Designing a nanobody against a Sesamum integrase zinc-binding domain-containing protein

How do you grip a surface where much of the polar chemistry is backbone? That is the problem posed by our target, an integrase zinc-binding domain-containing protein from Sesamum. The site combines a short hydrophobic strand, part of a helix and a loop containing glycine and serines. A binder has to cover the greasy side chains while replacing the water around the polar groups it buries.

The target sequence is: MTLSWTTPIVRFLREGTLPKDFKEARKMKIRSAWFVLIDGDLYKRGFSSPLLKCLNPDKVEYVLREIHEGSCGNHFGARSLSKKVLRQGYYWPTMIKDASALVRKCAPC

The starting nanobody is: QVQLQESGGGLVQPGGSLRLSCAASGSTSSIDQYGWYRQPPGKQREWVATINSGGGTGYADSVKGRFAISRDNAKNTVYLQMNDLKPEDTAVYYCNAVVGNRASWGQGTQVTVSS

The two are predicted to dock like this:
Amino acid sequence: MTLSWTTPIVRFLREGTLPKDFKEARKMKIRSAWFVLIDGDLYKRGFSSPLLKCLNPDKVEYVLREIHEGSCGNHFGARSLSKKVLRQGYYWPTMIKDASALVRKCAPC
Amino acid sequence: QVQLQESGGGLVQPGGSLRLSCAASGSTSSIDQYGWYRQPPGKQREWVATINSGGGTGYADSVKGRFAISRDNAKNTVYLQMNDLKPEDTAVYYCNAVVGNRASWGQGTQVTVSS
């Protein structure tokens, strides 16, 4: 089993498993209210907004590069890259940070 | 588990209108929100519109002002009114329903906008 930021959320939504610490269990319940499972895949929900497919770390770099390289001729910044990722329907907690890191590595940017 | 069935798709000329319906059955007593998504030929599925249980709506920029989502809770049905249709709106349209921490997709209905 590959551990990631999604693992405890998926365990809670599937099985009801919570951390033993009361404060951590409460945080998990609150956090998990913003997520749904569809056919075993985790999505982030909101109010009146799209379901966003949650990415594990092993897919983040690939997806981020694909979106950036498709637009690299425009040399837009990290906020623009993050918004484009959201429009493609993806989410992970560090997406702004990861977009910034990728833009810093891009010589034309 | 919620089962979803879309209907109302078809062939329409540019500038025309269609109304899609999505009927929900099964455990429908607490549907939190419905959404419409579409998959254009050769492209990935993209969001179109969402309506929550309080009636709040959201739309993709490409459809704002042309499409309207609504729901009839008594019939467990969500609608998508599509006006001023363009060839770019050609896609299979999918309904989605969220109940708690679970969601379901419908099977899709084809919309084709062509001269």

Every structure and binding verdict here comes from computation, not experiment. Residues are numbered sequentially along each chain, rather than by an antibody scheme.

At the start, the nanobody's CDR3 loop lies along the target strand at Leu37 and Ile38, CDR2 meets target Ser48, and CDR1 reaches target Arg45. Each design is made from the best one so far, the baseline, and compared with it. All mutations are in the nanobody.

We begin with glycine 56 to arginine and glycine 100 to leucine, which give a predicted loss. In CDR2, Arg56 keeps the backbone hydrogen bond to target Ser48. In CDR3, Leu100 loses glycine's backbone bond to target Arg45, and nearby binder Arg102 lets go of target Leu13 and Leu37. That points toward a disturbed CDR3, though neither mutation is tested alone.

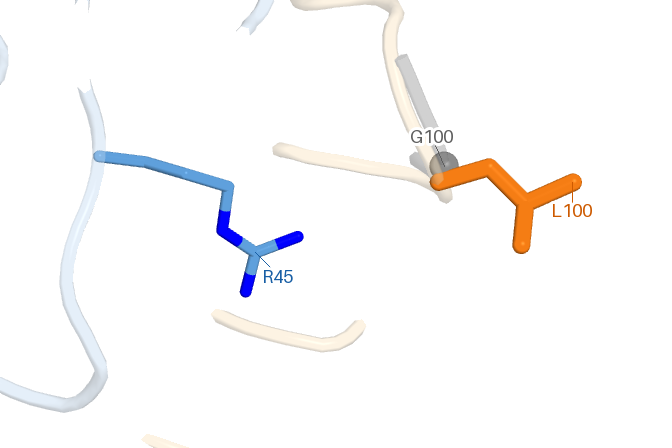
Glycine 100 to leucine beside target Arg45, with the old side chain gray, the new one orange and target residues blue. The close-ups each come from a single predicted structure, whose polar contacts are dashed; the discussion ignores those that don't recur across predictions.

Glycine 58 to leucine with glycine 100 to proline underperforms badly in silico. Gly58 only grazed target Ser48, while Gly100 bonded to target Arg45, and now no reliable binding position emerges. Proline restricts the backbone and lacks an amide hydrogen, but the added leucine could equally be responsible.

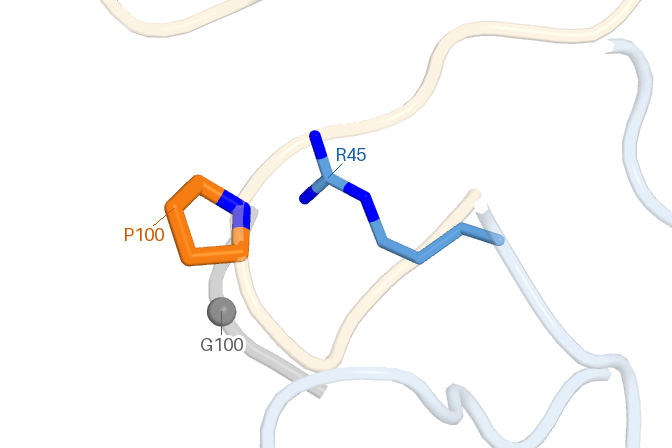
Glycine 100 to proline, shown with target Arg45.

Changing asparagine 101 to valine brings a large predicted loss. This CDR3 asparagine rests against target Leu13, hydrogen bonds to the backbone of target Ser32 and Phe35, and pairs backbone to backbone with target Leu37. With valine, the complex cannot be placed with confidence. Its side chain offers no hydrogen bonds and branches close to the main chain, and either feature may matter.

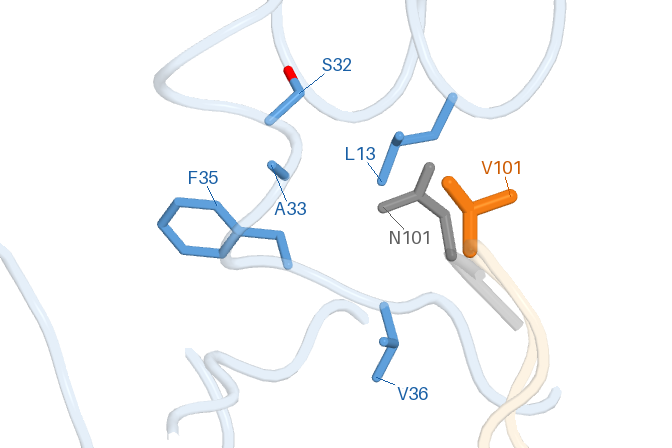
Asparagine 101 to valine, overlaid on the earlier pose, near target Leu13, Ser32 and Phe35.

The next design combines glycine 58 to isoleucine with asparagine 101 to isoleucine, and it falls far below the baseline in silico. There is no dependable structure to inspect. Isoleucine shares valine's branching and lack of polarity, so position 101 could explain the result, although position 58 may contribute.

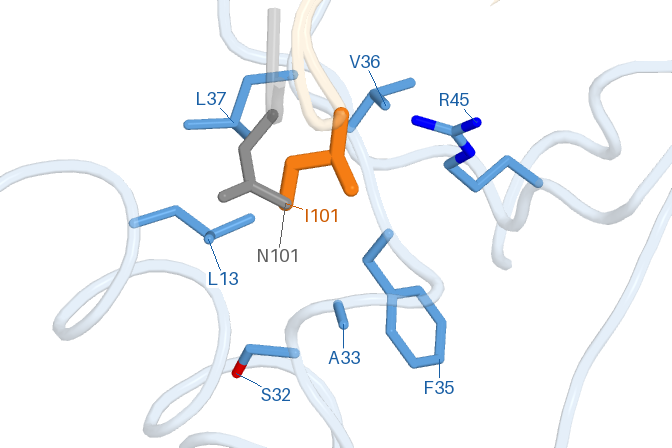
Asparagine 101 to isoleucine, laid onto the earlier pose, with target Leu13, Phe35 and Leu37.

Threonine 57 to methionine leaves the prediction essentially level. Both side chains at this CDR2 position only brush target Ser48, so the longer methionine seems to find nothing new to hold. The baseline keeps its threonine.

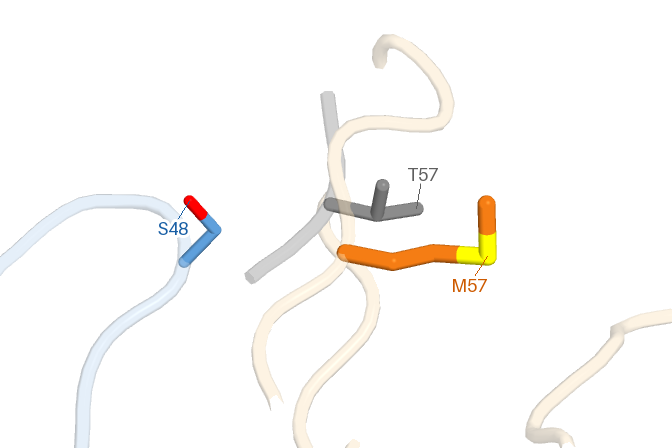
Threonine 57 to methionine next to target Ser48.

With asparagine 101 to threonine, the predicted loss is large. Asparagine's contacts around target Leu13 and Leu37 give way to an uncertain placement. Threonine can hydrogen bond, so polarity alone is apparently insufficient. Its shorter reach, or the branching it shares with valine, may be a poor fit here.

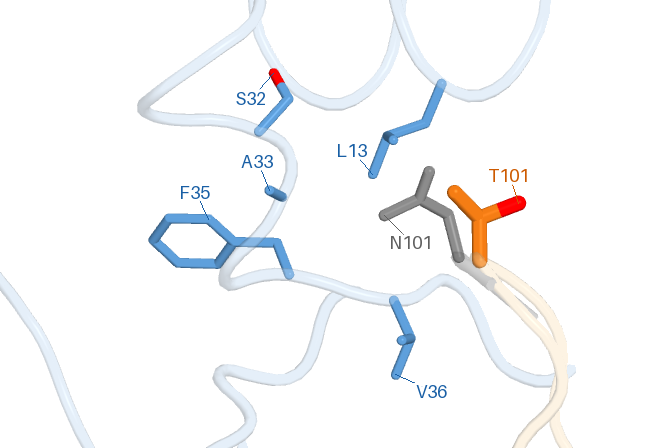
Asparagine 101 to threonine among target Leu13, Ser32 and Phe35.

Now take glycine 56 to serine and asparagine 96 to glutamine, a pair that underperforms in silico. At the base of CDR3, Gln96 reaches target Leu51, which asparagine hardly touched, but binder Val98 loses its own packing on that leucine. Ser56 also gives up the backbone bond to target Ser48. It looks like one packing contact traded for another, with a hydrogen bond lost besides.

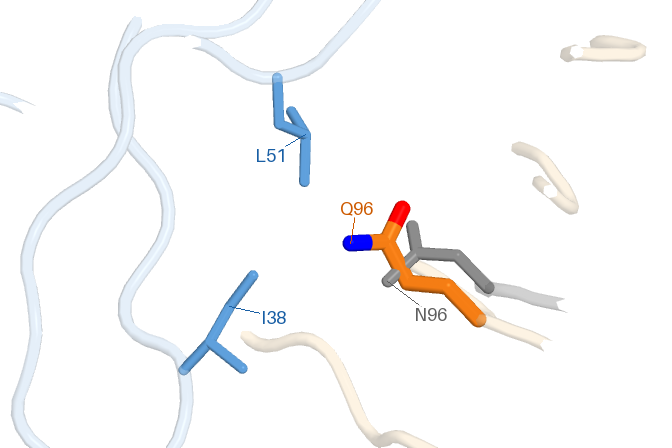
Asparagine 96 to glutamine, with target Ile38 and Leu51.

Asparagine 52 to tyrosine, together with asparagine 101 to isoleucine, produces a steep predicted loss. In the baseline, Asn52 of CDR2 hydrogen bonds to target Ser48; this design has no trustworthy pose. Since a similar substitution at 101 is damaging alone, we learn little about the tyrosine.

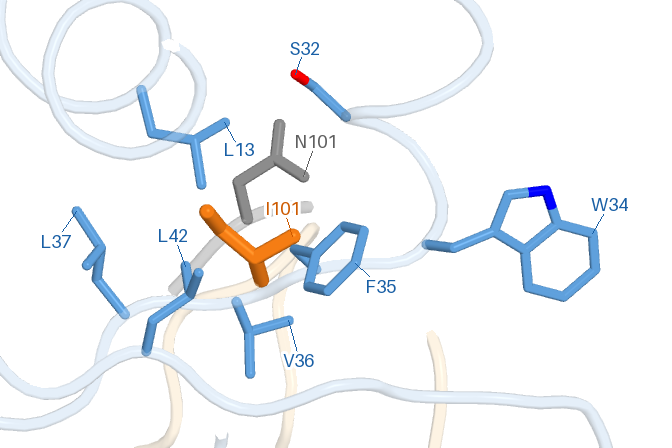
Asparagine 101 to isoleucine, superimposed on the earlier pose, near target Leu13, Trp34 and Leu37.

On its own, glycine 58 to serine underperforms in silico. Glycine makes only glancing contact with target Ser48, yet adding this small side chain leaves the binding position uncertain. The contacts don't explain it; perhaps CDR2 needs glycine's flexibility or small size.

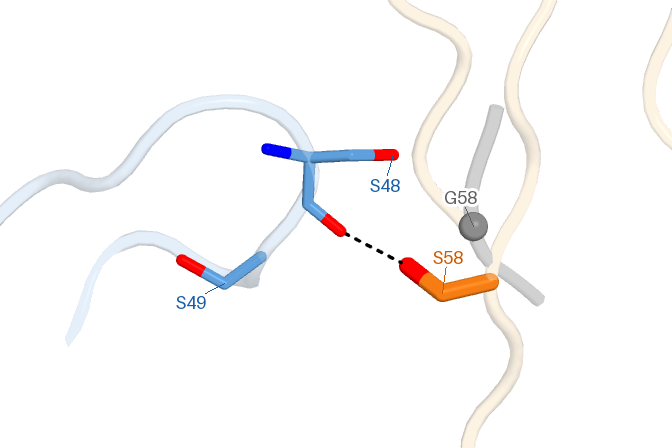
Glycine 58 to serine beside target Ser48 and Ser49.

Glycine 100 to serine with arginine 102 to tyrosine yields a predicted gain. Ser100 sits loosely by target Val36 and Arg45, without glycine's backbone bond. Tyr102 does what arginine did, bonding to the backbone of target Leu13 and lying against target Leu37. An aromatic ring may cover that leucine better than a flexible, charged chain, but we cannot divide the credit. Both mutations enter the baseline.

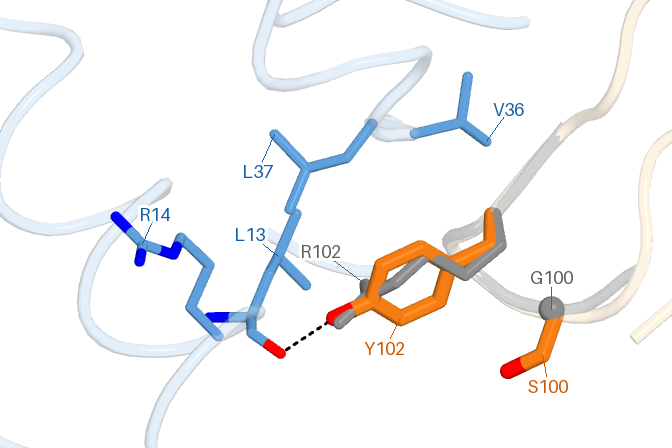
Arginine 102 to tyrosine and glycine 100 to serine, with target Leu13, Arg14, Val36 and Leu37.

From there, glycine 58 to asparagine and tyrosine 102 to arginine cause a large predicted loss. The restored arginine bonds to target Leu13 but misses the packing on Leu37. Asn58 still only skims target Ser48, while its neighbors rearrange: binder Asn52 trades hydrogen bonds to target Phe47 and Ser48 for packing, and binder Trp47 leaves target Ser49. A new bond from binder Gln33 to that serine's backbone evidently doesn't compensate.

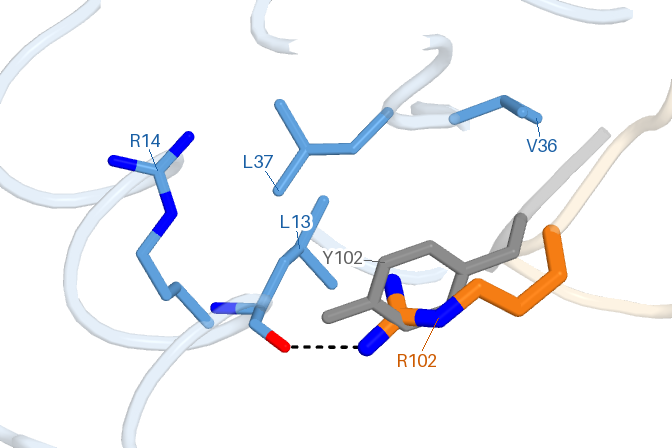
Tyrosine 102 to arginine near target Leu13 and Leu37.

A design carrying asparagine 52 to glutamate and glycine 56 to leucine underperforms in silico. Asn52 bonded to target Ser48 and the backbone of target Phe47. Glu52 leans on both but bonds only to the Ser48 backbone, while Leu56 keeps its backbone bond and adds packing on Ser48. More contact with this loop, it seems, need not mean a better fit.

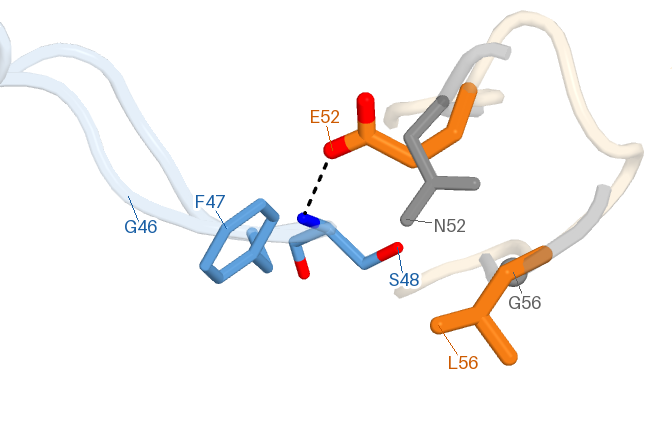
Asparagine 52 to glutamate and glycine 56 to leucine, facing target Gly46, Phe47 and Ser48.

Asparagine 52 to aspartate outperforms the baseline in silico. Aspartate gives up the bond to target Phe47, but nestles against Phe47 and Ser48 and hydrogen bonds to both the backbone and side chain of Ser48. Binder Gln33 also gains a bond to the backbone of target Gly46. A short carboxylate plausibly suits the spacing of serine's amide and hydroxyl. We carry Asp52 forward.

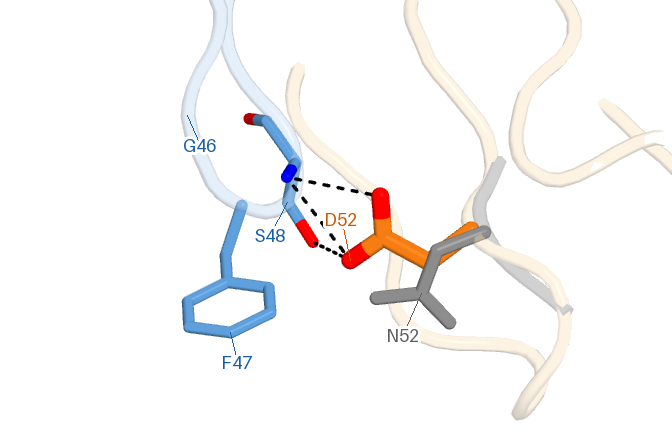
Asparagine 52 to aspartate, with target Gly46, Phe47 and Ser48.

For glycine 56 to serine plus asparagine 101 to isoleucine, we see a heavy predicted loss. Gly56 scarcely touches target Ser48 in this baseline, whereas Asn101 still makes its original contacts. The variant has no credible placement, and losing the asparagine is the likelier cause.

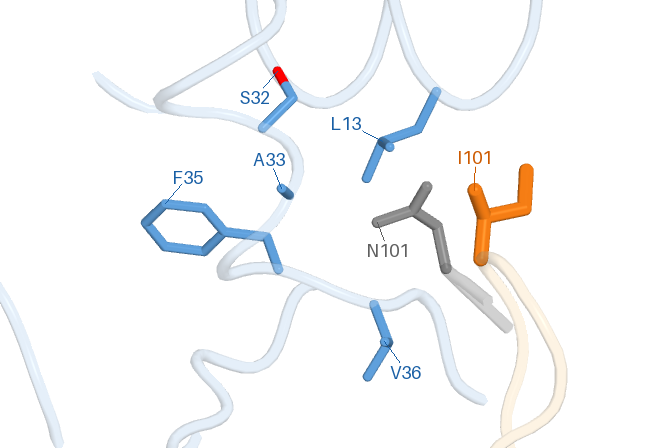
Asparagine 101 to isoleucine beside target Leu13, Ser32 and Phe35.

Aspartate 52 to serine underperforms by a wide margin in silico. Serine hardly reaches target Ser48, and aspartate's bonds and packing disappear. Binder Gln33 and Thr50 also lose their bonds to the backbone of target Gly46 and Ser49, respectively. This suggests that Asp52 steadies contacts along the whole loop.

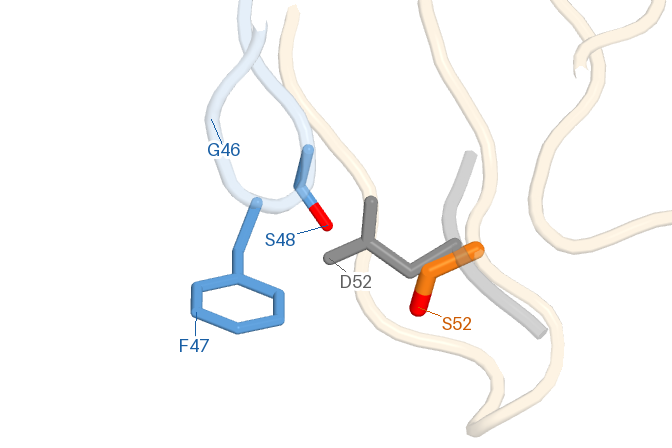
Aspartate 52 to serine opposite target Gly46, Phe47 and Ser48.

In CDR1, serine 30 to proline and aspartate 32 to threonine give a predicted gain. Position 30 has no lasting target contact either way, and Thr32 gives up the salt bridge to target Arg45. Binder Ser100 loses a backbone bond it had acquired to that arginine, and binder Asn101 switches from bonding the backbone of target Ser32 and Phe35 to that of Leu13. These contacts don't account for the gain. Proline might stiffen CDR1, but that is conjecture. Both mutations join the baseline.

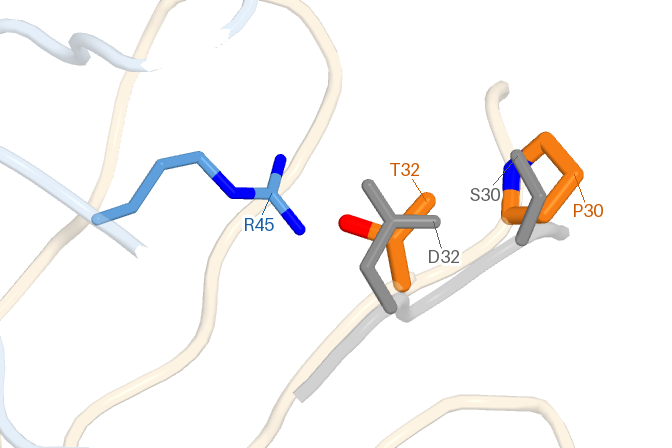
Aspartate 32 to threonine and serine 30 to proline, shown with target Arg45.

Glutamine 33 to lysine with asparagine 101 to arginine leads to a severe predicted loss. Gln33 bonded to the backbone of target Gly46, and Asn101 to that of target Leu13 and Leu37; the new design cannot be positioned reliably. Long, positive side chains may fit these close backbone contacts poorly, though their effects aren't separated.

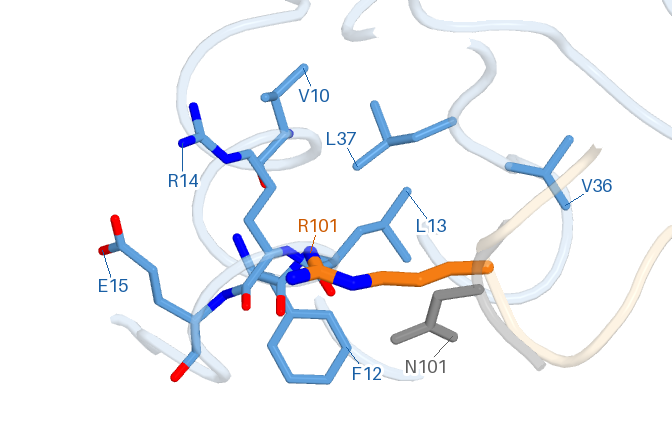
Asparagine 101 to arginine, overlaid on the earlier pose, near target Leu13, Arg14 and Leu37.

Changing aspartate 52 to glutamine underperforms in silico. Glutamine only skirts the target loop from Arg45 to Ser48, losing aspartate's hold on the serine. Binder Gln33 shifts its bond from target Gly46 to Arg45, and binder Gly56 regains a backbone bond to target Ser48. The longer, neutral side chain appears to match this loop less well.

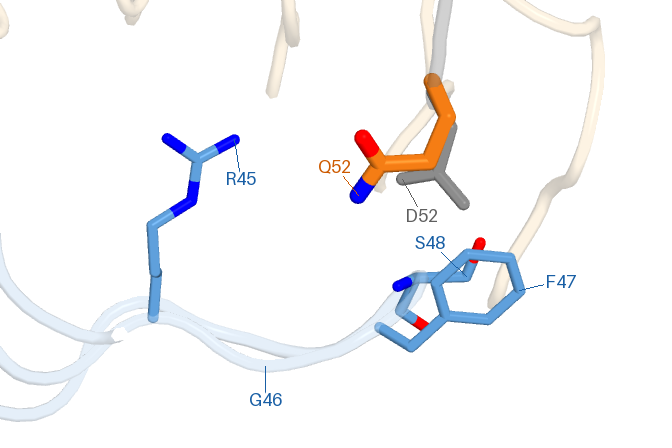
Aspartate 52 to glutamine alongside target Arg45, Gly46, Phe47 and Ser48.

The best design overall carries serine 30 to proline, aspartate 32 to threonine, asparagine 52 to aspartate, glycine 100 to serine and arginine 102 to tyrosine. It far outperforms the starting nanobody in silico, and its interface is predicted with confidence.

Its sequence is: QVQLQESGGGLVQPGGSLRLSCAASGSTSPITQYGWYRQPPGKQREWVATIDSGGGTGYADSVKGRFAISRDNAKNTVYLQMNDLKPEDTAVYYCNAVVSNYASWGQGTQVTVSS

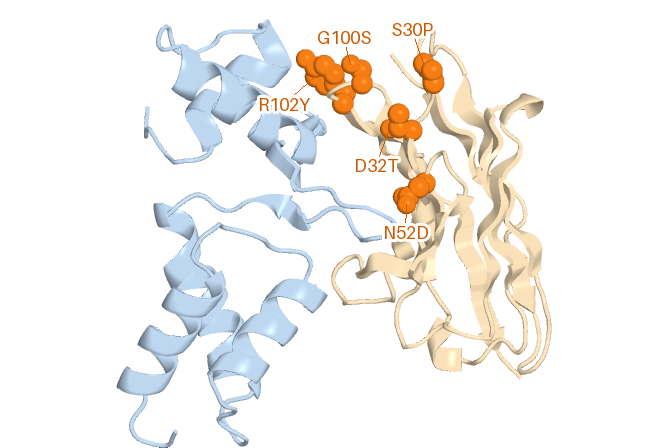
The whole final complex, with the target pale blue, the binder pale orange and side chains that differ from the start as orange spheres.

So what does this target want from a binder? At its strand and helix, the predictions favor binder Asn101, a compact amide able to bond to target backbone, with Ala103 also pairing with target Leu37. They favor nonpolar cover too, with binder Tyr102 over target Leu37 and binder Ala103 and Trp105 against target Ile38. At the target loop, they favor a short carboxylate, binder Asp52, holding target Ser48. Binder Gln33, Tyr37 and Thr50 add bonds to the loop's backbone, and binder Trp47 covers target Ser49 and Pro50, although most of these supporting positions were never varied.

The predictions argue against branched or long replacements at binder position 101, and against serine or longer side chains at 52. Glycines 56 and 58 are best left in place, since every design that changes them underperforms, though only 58 is tested alone. Pro30 with Thr32, and Ser100 with Tyr102, are supported as pairs, and the salt bridge to target Arg45 appears dispensable. Above all, the predictions favor short polar side chains with just the reach to meet this target's backbone.